# Mutating a minibinder against a Singulisphaera protein

A phenylalanine, flanked by a glycine and a valine on the target's chain, marked the site where an 82-residue minibinder lay. The target was a carboxypeptidase regulatory-like domain-containing protein from Singulisphaera, possibly just one domain of it.

Target sequence: MRRYPAFAGALLLPLFTCSCGNGAPRDAAVYPVSGQVVVDGKPAQGVVVRFHLLNQYRDPDVPPPSARTDSSGRFQLKTEAGEPGAPAGQYVATFLWPAAVGGRDRLANAFAEPEESGFVALVEDKAVELPPFVLRMNRKR

Starting binder: SERYVELFVKAEGIIWRLFKVRESEIDKLEDILDEFSEDAQKKIVEFVKEVFETGKAEMELKFKDSSGIRYEVEAILLEEEQ

Predicted structure:
Amino acid sequence: MRRYPAFAGALLLPLFTCSCGNGAPRDAAVYPVSGQVVVDGKPAQGVVVRFHLLNQYRDPDVPPPSARTDSSGRFQLKTEAGEPGAPAGQYVATFLWPAAVGGRDRLANAFAEPEESGFVALVEDKAVELPPFVLRMNRKR
Amino acid sequence: SERYVELFVKAEGIIWRLFKVRESEIDKLEDILDEFSEDAQKKIVEFVKEVFETGKAEMELKFKDSSGIRYEVEAILLEEEQ
Repeated sequence: MRRYPAFAGALLLPLFTCSCGNGAPRDAAVYPVSGQVVVDGKPAQGVVVRFHLLNQYRDPDVPPPSARTDSSGRFQLKTEAGEPGAPAGQYVATFLWPAAVGGRDRLANAFAEPEESGFVALVEDKAVELPPFVLRMNRKR
Repeated sequence: SERYVELFVKAEGIIWRLFKVRESEIDKLEDILDEFSEDAQKKIVEFVKEVFETGKAEMELKFKDSSGIRYEVEAILLEEEQ
């Protein structure tokens, strides 16, 4: 597990992990999370947004909060169970923009994987309106 | 195995960015950072060069660019698995 930077400072405080080897997270509270997705300078409708915990995104038992952007490119996260928001934590956001149901990703998978997306969001113990996620299709790696 | 930096960039008013920068890709770093001002790009490139030169596992940089935008940058030096 990689160590994450100190200026991500809320890194330790709002997120509870397993204690005493029991495995169960203690923080069941979720907090409203909203934001906007902009692709090449335009709000993007129909983008699937997923928030993966920065230090646990490979754990298949931690389903990511997710949303689909509206006509103004805006989204509000929901947990897998349908609760509005996400638990407190540090997240990597991923983006898929399908051309049609079952269609290819209009973003060419450039932002599809947590290891490669390059966008980090902090959810604290309060509602948050995140700064826009500005995706650029022709950026260099 | 090649060394790389996980580079976290927190510029005032935008979402955090995370870049993976291999030592062999340092020449391309300004292009990777093209969403930031040219002043910020240059400062961050010099910082990443210093990380590779010193080999420190973790380094931090804080600055304002020429427009007054505050930046906080952290680098974690790692090695790719083979």

That residue was the target's Phe119, and the binder's residues 15 to 18 ran alongside it. Every structure and binding effect here was computed, and none was measured. Each round mutated the parent, meaning the best binder so far.

## Leucine in place of Glu6

We began on the binder's first strand, where Glu6 formed a salt bridge with the target's Arg2. The model suggested that leucine lowered affinity, so the parent stayed. Leu6 found no steady partner, and the pose shifted, bringing the binder's Ile76 against the target's Pro5. Losing the charge may have mattered.

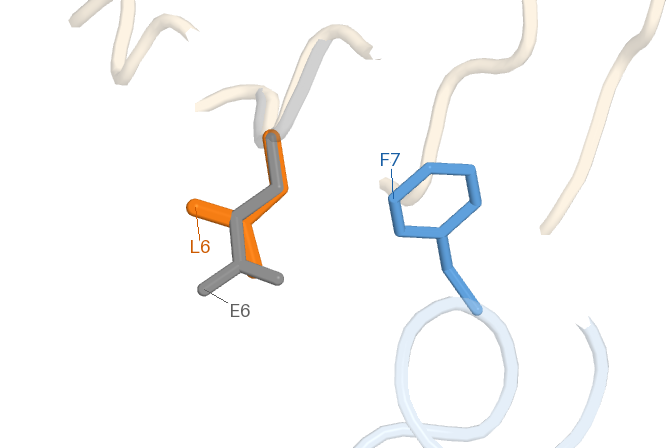
Leucine in place of Glu6 near the target's Phe7, with the old binder laid onto the new pose (old side chain gray, new orange, target blue). Only one of the repeated predictions is pictured each time, with dashes for its possible hydrogen bonds; the description keeps to bonds found in a majority of the models.

## Methionine in place of Arg17

Arg17, on the second strand, lay against the target's Phe119 and hydrogen-bonded to the backbone of Gly118. Methionine seemed to hurt predicted binding badly and was dropped. No reliable pose emerged. Methionine could plausibly cover a ring, but lacks arginine's hydrogen-bond donors.

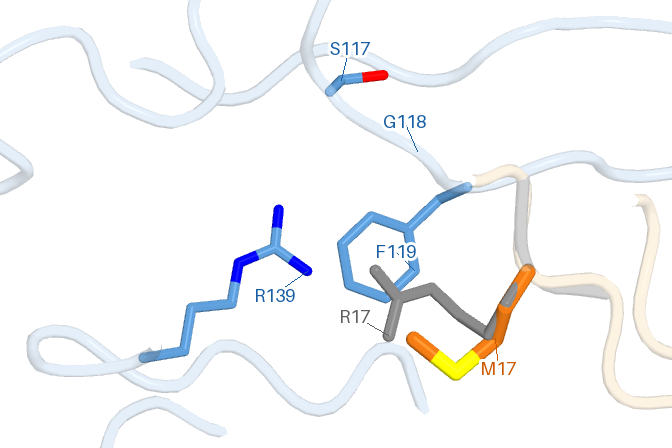
Methionine in place of Arg17, laid onto the earlier pose, with the target's Gly118 and Phe119.

## Phenylalanine in place of Trp16

Next door in a loop, Trp16 touched the target's Phe7 and Val120, pairing backbones with the latter. With phenylalanine introduced, computed affinity was severely compromised, and we kept tryptophan. The model could not place the variant confidently, perhaps because the smaller ring buried too little surface.

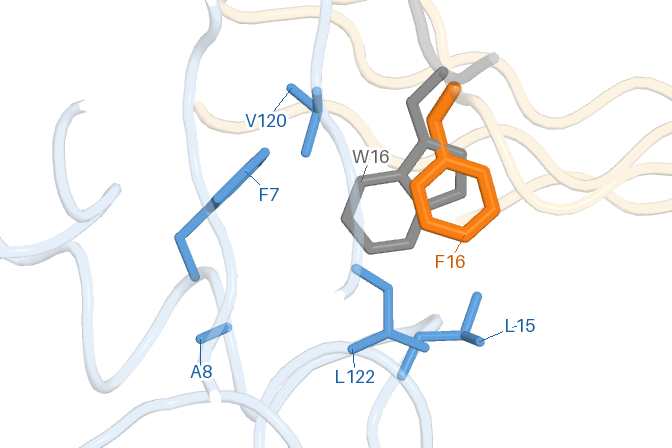
Phenylalanine in place of Trp16, with the target's Phe7, Val120 and Leu122.

## Phenylalanine in place of Ile15, serine in place of Glu58

The loop residue Ile15 nestled among the target's Phe119, Ala121, Leu130, Pro131 and Phe133, while Glu58, on the third strand, paired with its Arg3. This binder was predicted to be far looser than the parent, which stayed. Its pose was uncertain. Crowding the hydrophobic patch or losing the salt bridge could have been responsible.

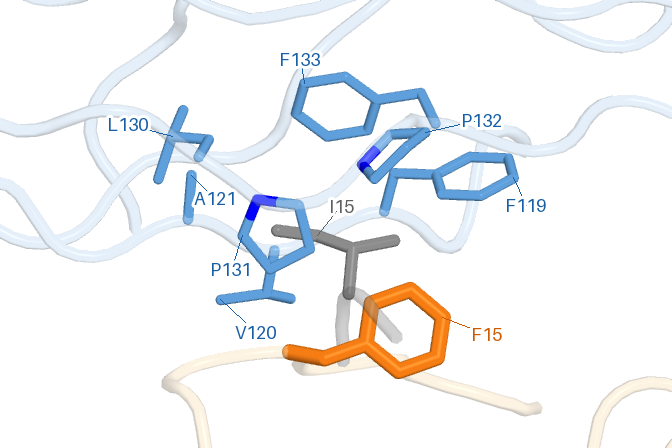
Phenylalanine in place of Ile15, with the target's Phe119, Leu130 and Phe133.

## Aspartate in place of Glu6

We returned to Glu6 and its salt bridge with the target's Arg2. The aspartate variant was predicted to bind better and became the parent. In a shifted pose, Asp6 only grazed the target's Tyr4. The bridge was evidently dispensable, and the contacts did not explain the gain.

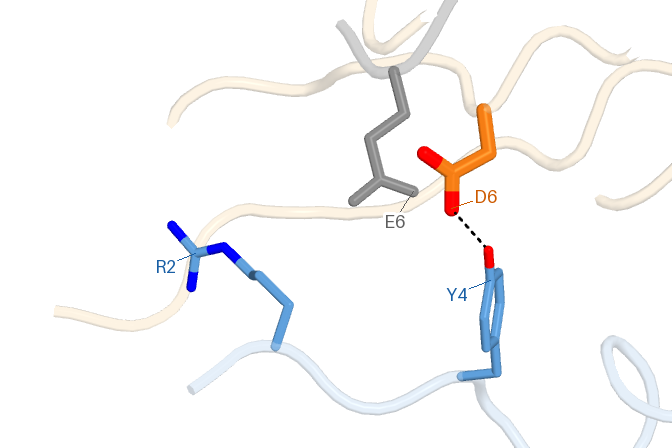
Aspartate in place of Glu6, with the target's Arg2 and Tyr4.

## Lysine in place of Arg17

Arg17 still held the target's Gly118 and Phe119. The model suggested that lysine left affinity far lower, so arginine stayed. No convincing complex formed despite the conserved charge. Taken with methionine, this pointed to arginine's flat guanidinium group, which can both stack and donate hydrogen bonds.

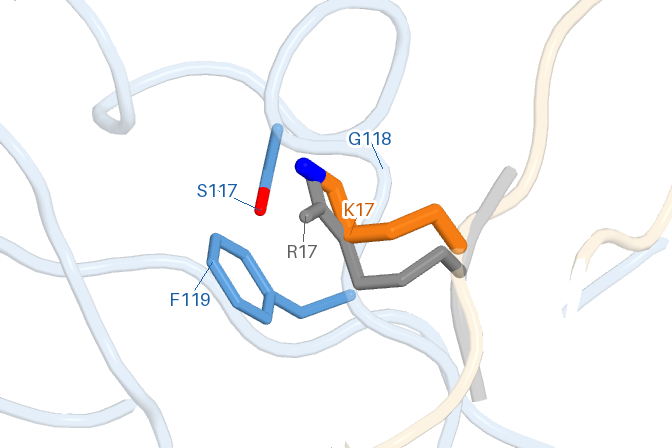
Lysine in place of Arg17, with the target's Ser117, Gly118 and Phe119.

## Isoleucine in place of Leu18, valine in place of Ile76

Leu18, on the second strand, paired backbones with the target's Gly118 and touched Val120. Ile76, on the fourth, rested on the target's Tyr4. Together the mutations appeared very damaging to predicted binding and were discarded. With no dependable pose, altered branching at 18 and lost bulk at 76 both remained suspects.

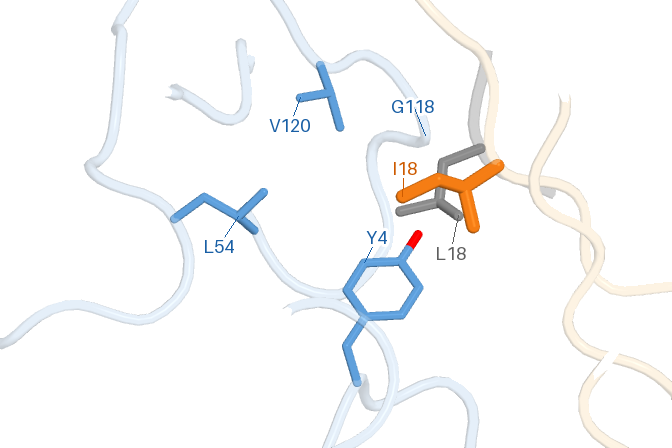
Isoleucine in place of Leu18, with the target's Tyr4, Gly118 and Val120.

## Isoleucine in place of Leu18, phenylalanine in place of Leu78

Leu18 had the same partners, and Leu78, on the fourth strand, just brushed the target's Tyr4. Introducing this pair sharply reduced computed affinity, and the parent stood. Again the placement was unreliable. The shared isoleucine, branched close to the backbone, looked the likelier cause, though it was never tested alone.

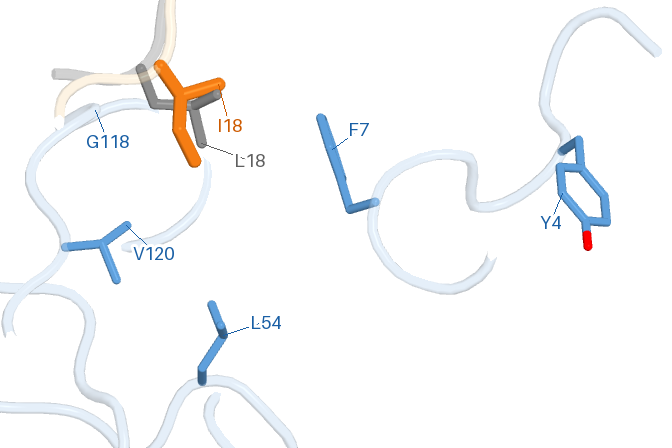
Isoleucine in place of Leu18, with the target's Phe7, Leu54, Gly118 and Val120.

## Proline in place of Ile15, lysine in place of Glu74

Ile15 occupied the target's hydrophobic patch, while Glu74, on the fourth strand, had no lasting contact. The variant was predicted to be on par with the parent and was not adopted. The pose moved: Pro15 lay on the target's Pro131, Pro132 and Phe133, and Lys74 skimmed its Phe7 and residues 9 to 11. The binder's Phe8 gained the target's Tyr4, while Trp16 lost Leu122. Gains and losses may have cancelled.

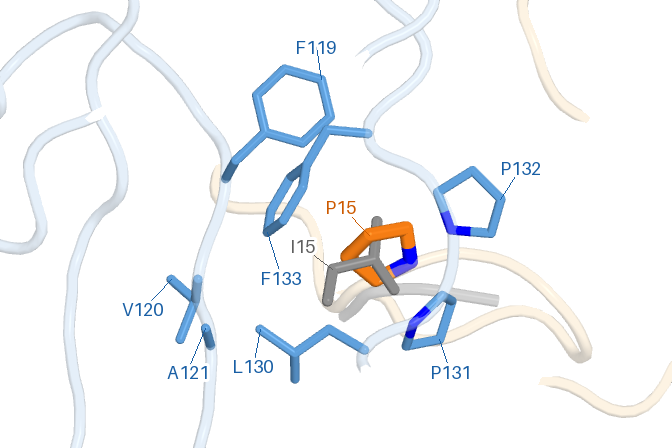
Proline in place of Ile15, with the target's Pro131, Pro132 and Phe133.

## Asparagine in place of Ile15

Here Ile15, with its hydrophobic partners around the target's Phe119, changed alone. The asparagine variant was expected to bind much worse and was dropped. Asn15 hydrogen-bonded to the backbone of the target's Pro131 and Pro132, but gave up Phe119, Ala121 and Leu130. The binder's Trp16 also lost Leu122, although Glu35 reached Arg136. Polar bonds apparently could not repay the lost burial.

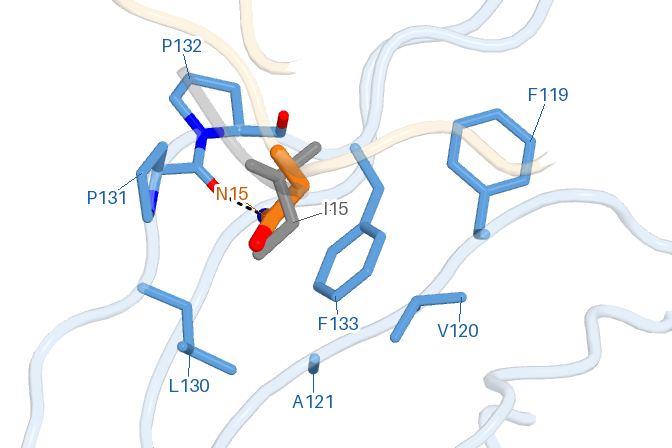
Asparagine in place of Ile15, with the target's Phe119, Pro131 and Pro132.

## Tyrosine in place of Ile32

Ile32, in the binder's helix, had no steady hold on the target in this parent. The model suggested that tyrosine left affinity much lower, so isoleucine stayed. No trustworthy pose resulted. Contacts offered no explanation, though the ring might have disturbed the binder's own fold.

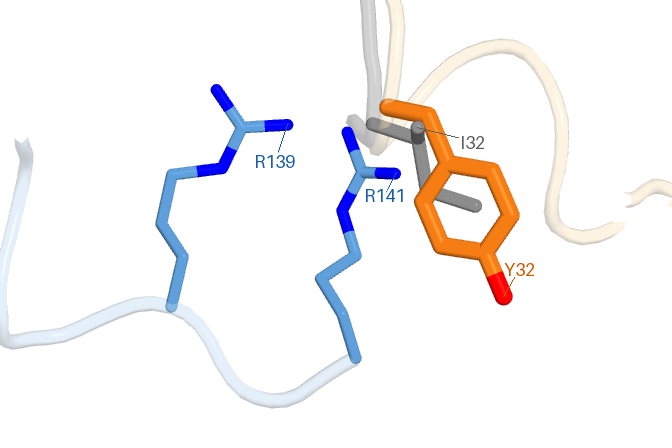
Tyrosine in place of Ile32, with the target's Arg139 and Arg141.

## Leucine in place of Asp6, threonine in place of Ile14

Asp6 grazed the target's Tyr4, and the loop residue Ile14 grazed its Pro131. The pair seemed to help predicted binding and gave us a new parent. The pose shifted, with Leu6 making no steady contact and Thr14 still brushing Pro131. Leucine's earlier setback hinted that threonine helped, but no variant isolated it, and the contacts revealed little.

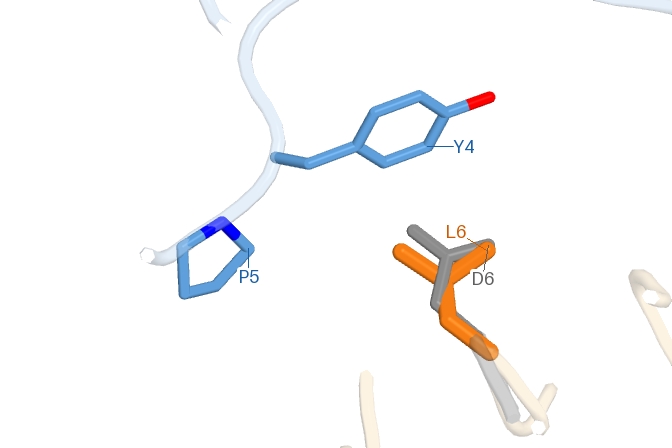
Leucine in place of Asp6, with the target's Tyr4 and Pro5.

## Phenylalanine in place of Leu18, aspartate in place of Glu74

Leu18 sat on the target's Gly118 and Val120, while Glu74 remained unengaged. Introduced together, the mutations compromised computed affinity and were left behind. In a shifted pose, Phe18 kept the backbone bond and also reached the target's Val92, Glu115 and Phe119, while Asp74 found no partner. The ring may have displaced the binder, though aspartate, a poor strand former, could have contributed.

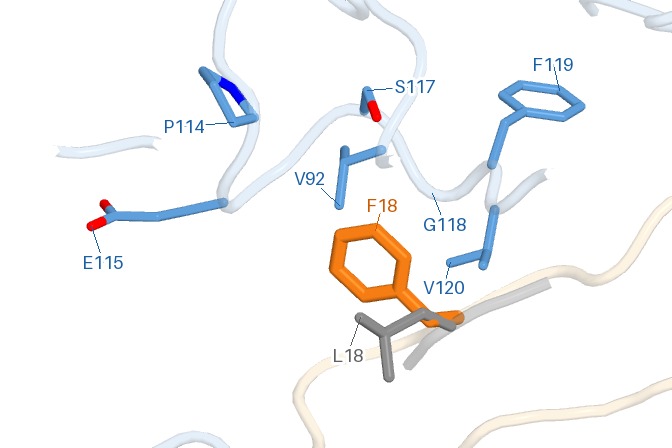
Phenylalanine in place of Leu18, with the target's Val92, Glu115, Gly118 and Val120.

## Valine in place of Leu6, isoleucine in place of Gly13

Leu6 lacked a steady partner, and the loop residue Gly13 lightly touched the target's Pro131. This binder was predicted to be far looser, so the parent held. The model settled on no credible pose. Glycine permits backbone angles that isoleucine resists, so loop strain was plausible, but valine could not be cleared.

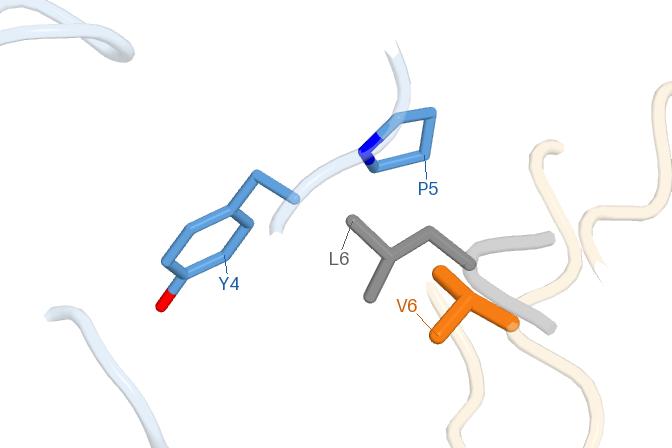
Valine in place of Leu6, with the target's Tyr4 and Pro5.

## Lysine in place of Glu74

Glu74, still without a stable contact, now changed alone. The lysine variant was predicted to bind better and became the parent. Lys74 lay against the target's Leu15 and hydrogen-bonded to its backbone, and the binder's Phe8 gained Leu15 too. A long side chain ending in a donor probably suited that loop. Proline at the binder's position 15 may have masked this benefit earlier, although the parent differed then.

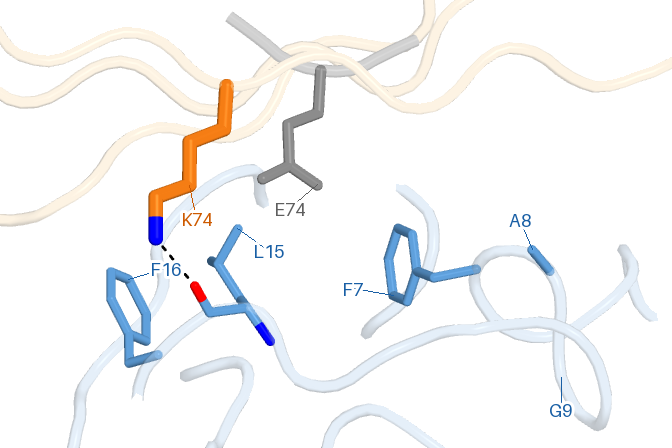
Lysine in place of Glu74, with the target's Phe7, Leu15 and Phe16.

## Lysine in place of Leu61

Leu61, on the third strand, made no persistent contact with the target. The model suggested that lysine left affinity about where it was, and the parent was retained. Lys61 was likewise unengaged, which probably explained the indifference, although the binder's Glu58 picked up the target's Leu11.

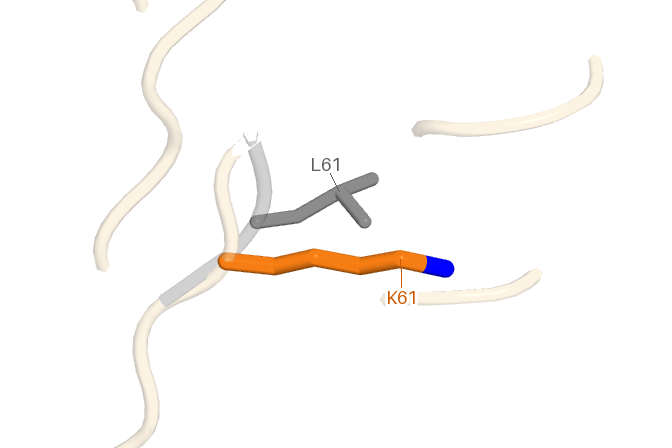
Lysine in place of Leu61, with no target residue close enough to be drawn.

## What this target wanted

The best design carried Leu6, Thr14 and Lys74. It had a confidently modelled interface and was predicted to bind far better than the start.

Final binder: SERYVLLFVKAEGTIWRLFKVRESEIDKLEDILDEFSEDAQKKIVEFVKEVFETGKAEMELKFKDSSGIRYEVKAILLEEEQ

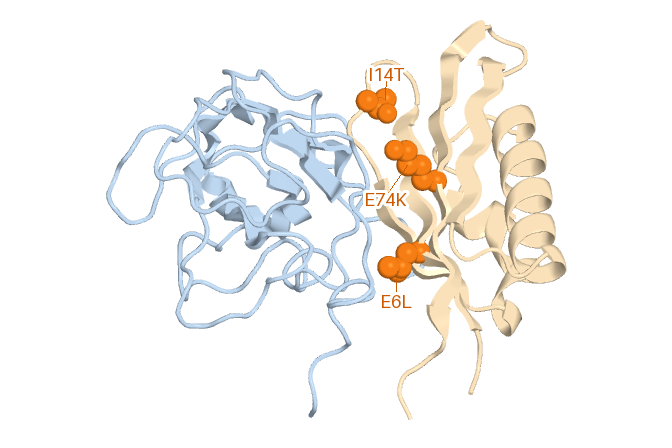
The whole final complex, with the target pale blue, the binder pale orange and side chains differing from the start as orange spheres.

The predictions favored keeping the binder's residues 15 to 18, whose backbone paired with the target's Gly118 and Val120. That meant aliphatic Ile15 in the patch between Phe119 and Phe133, a large Trp16 against Val120 and Phe16, Arg17 over Phe119, and Leu18 against Val120 and Phe7.

Around that core, they favored a long donor such as Lys74 at the target's Leu15, with the binder's Phe8 packed alongside. The binder's acidic Asp34 and Glu35 met the target's Arg139, and Asp34 also met Arg136, though neither acid was varied. Position 6 needed no salt bridge.

The predictions argued against asparagine at binder position 15, tyrosine at 32 and even conservative swaps at 16 or 17. Replacing Gly13 or Leu18, or putting a bulky aromatic at 15, also looked risky, though that evidence came only from paired mutations.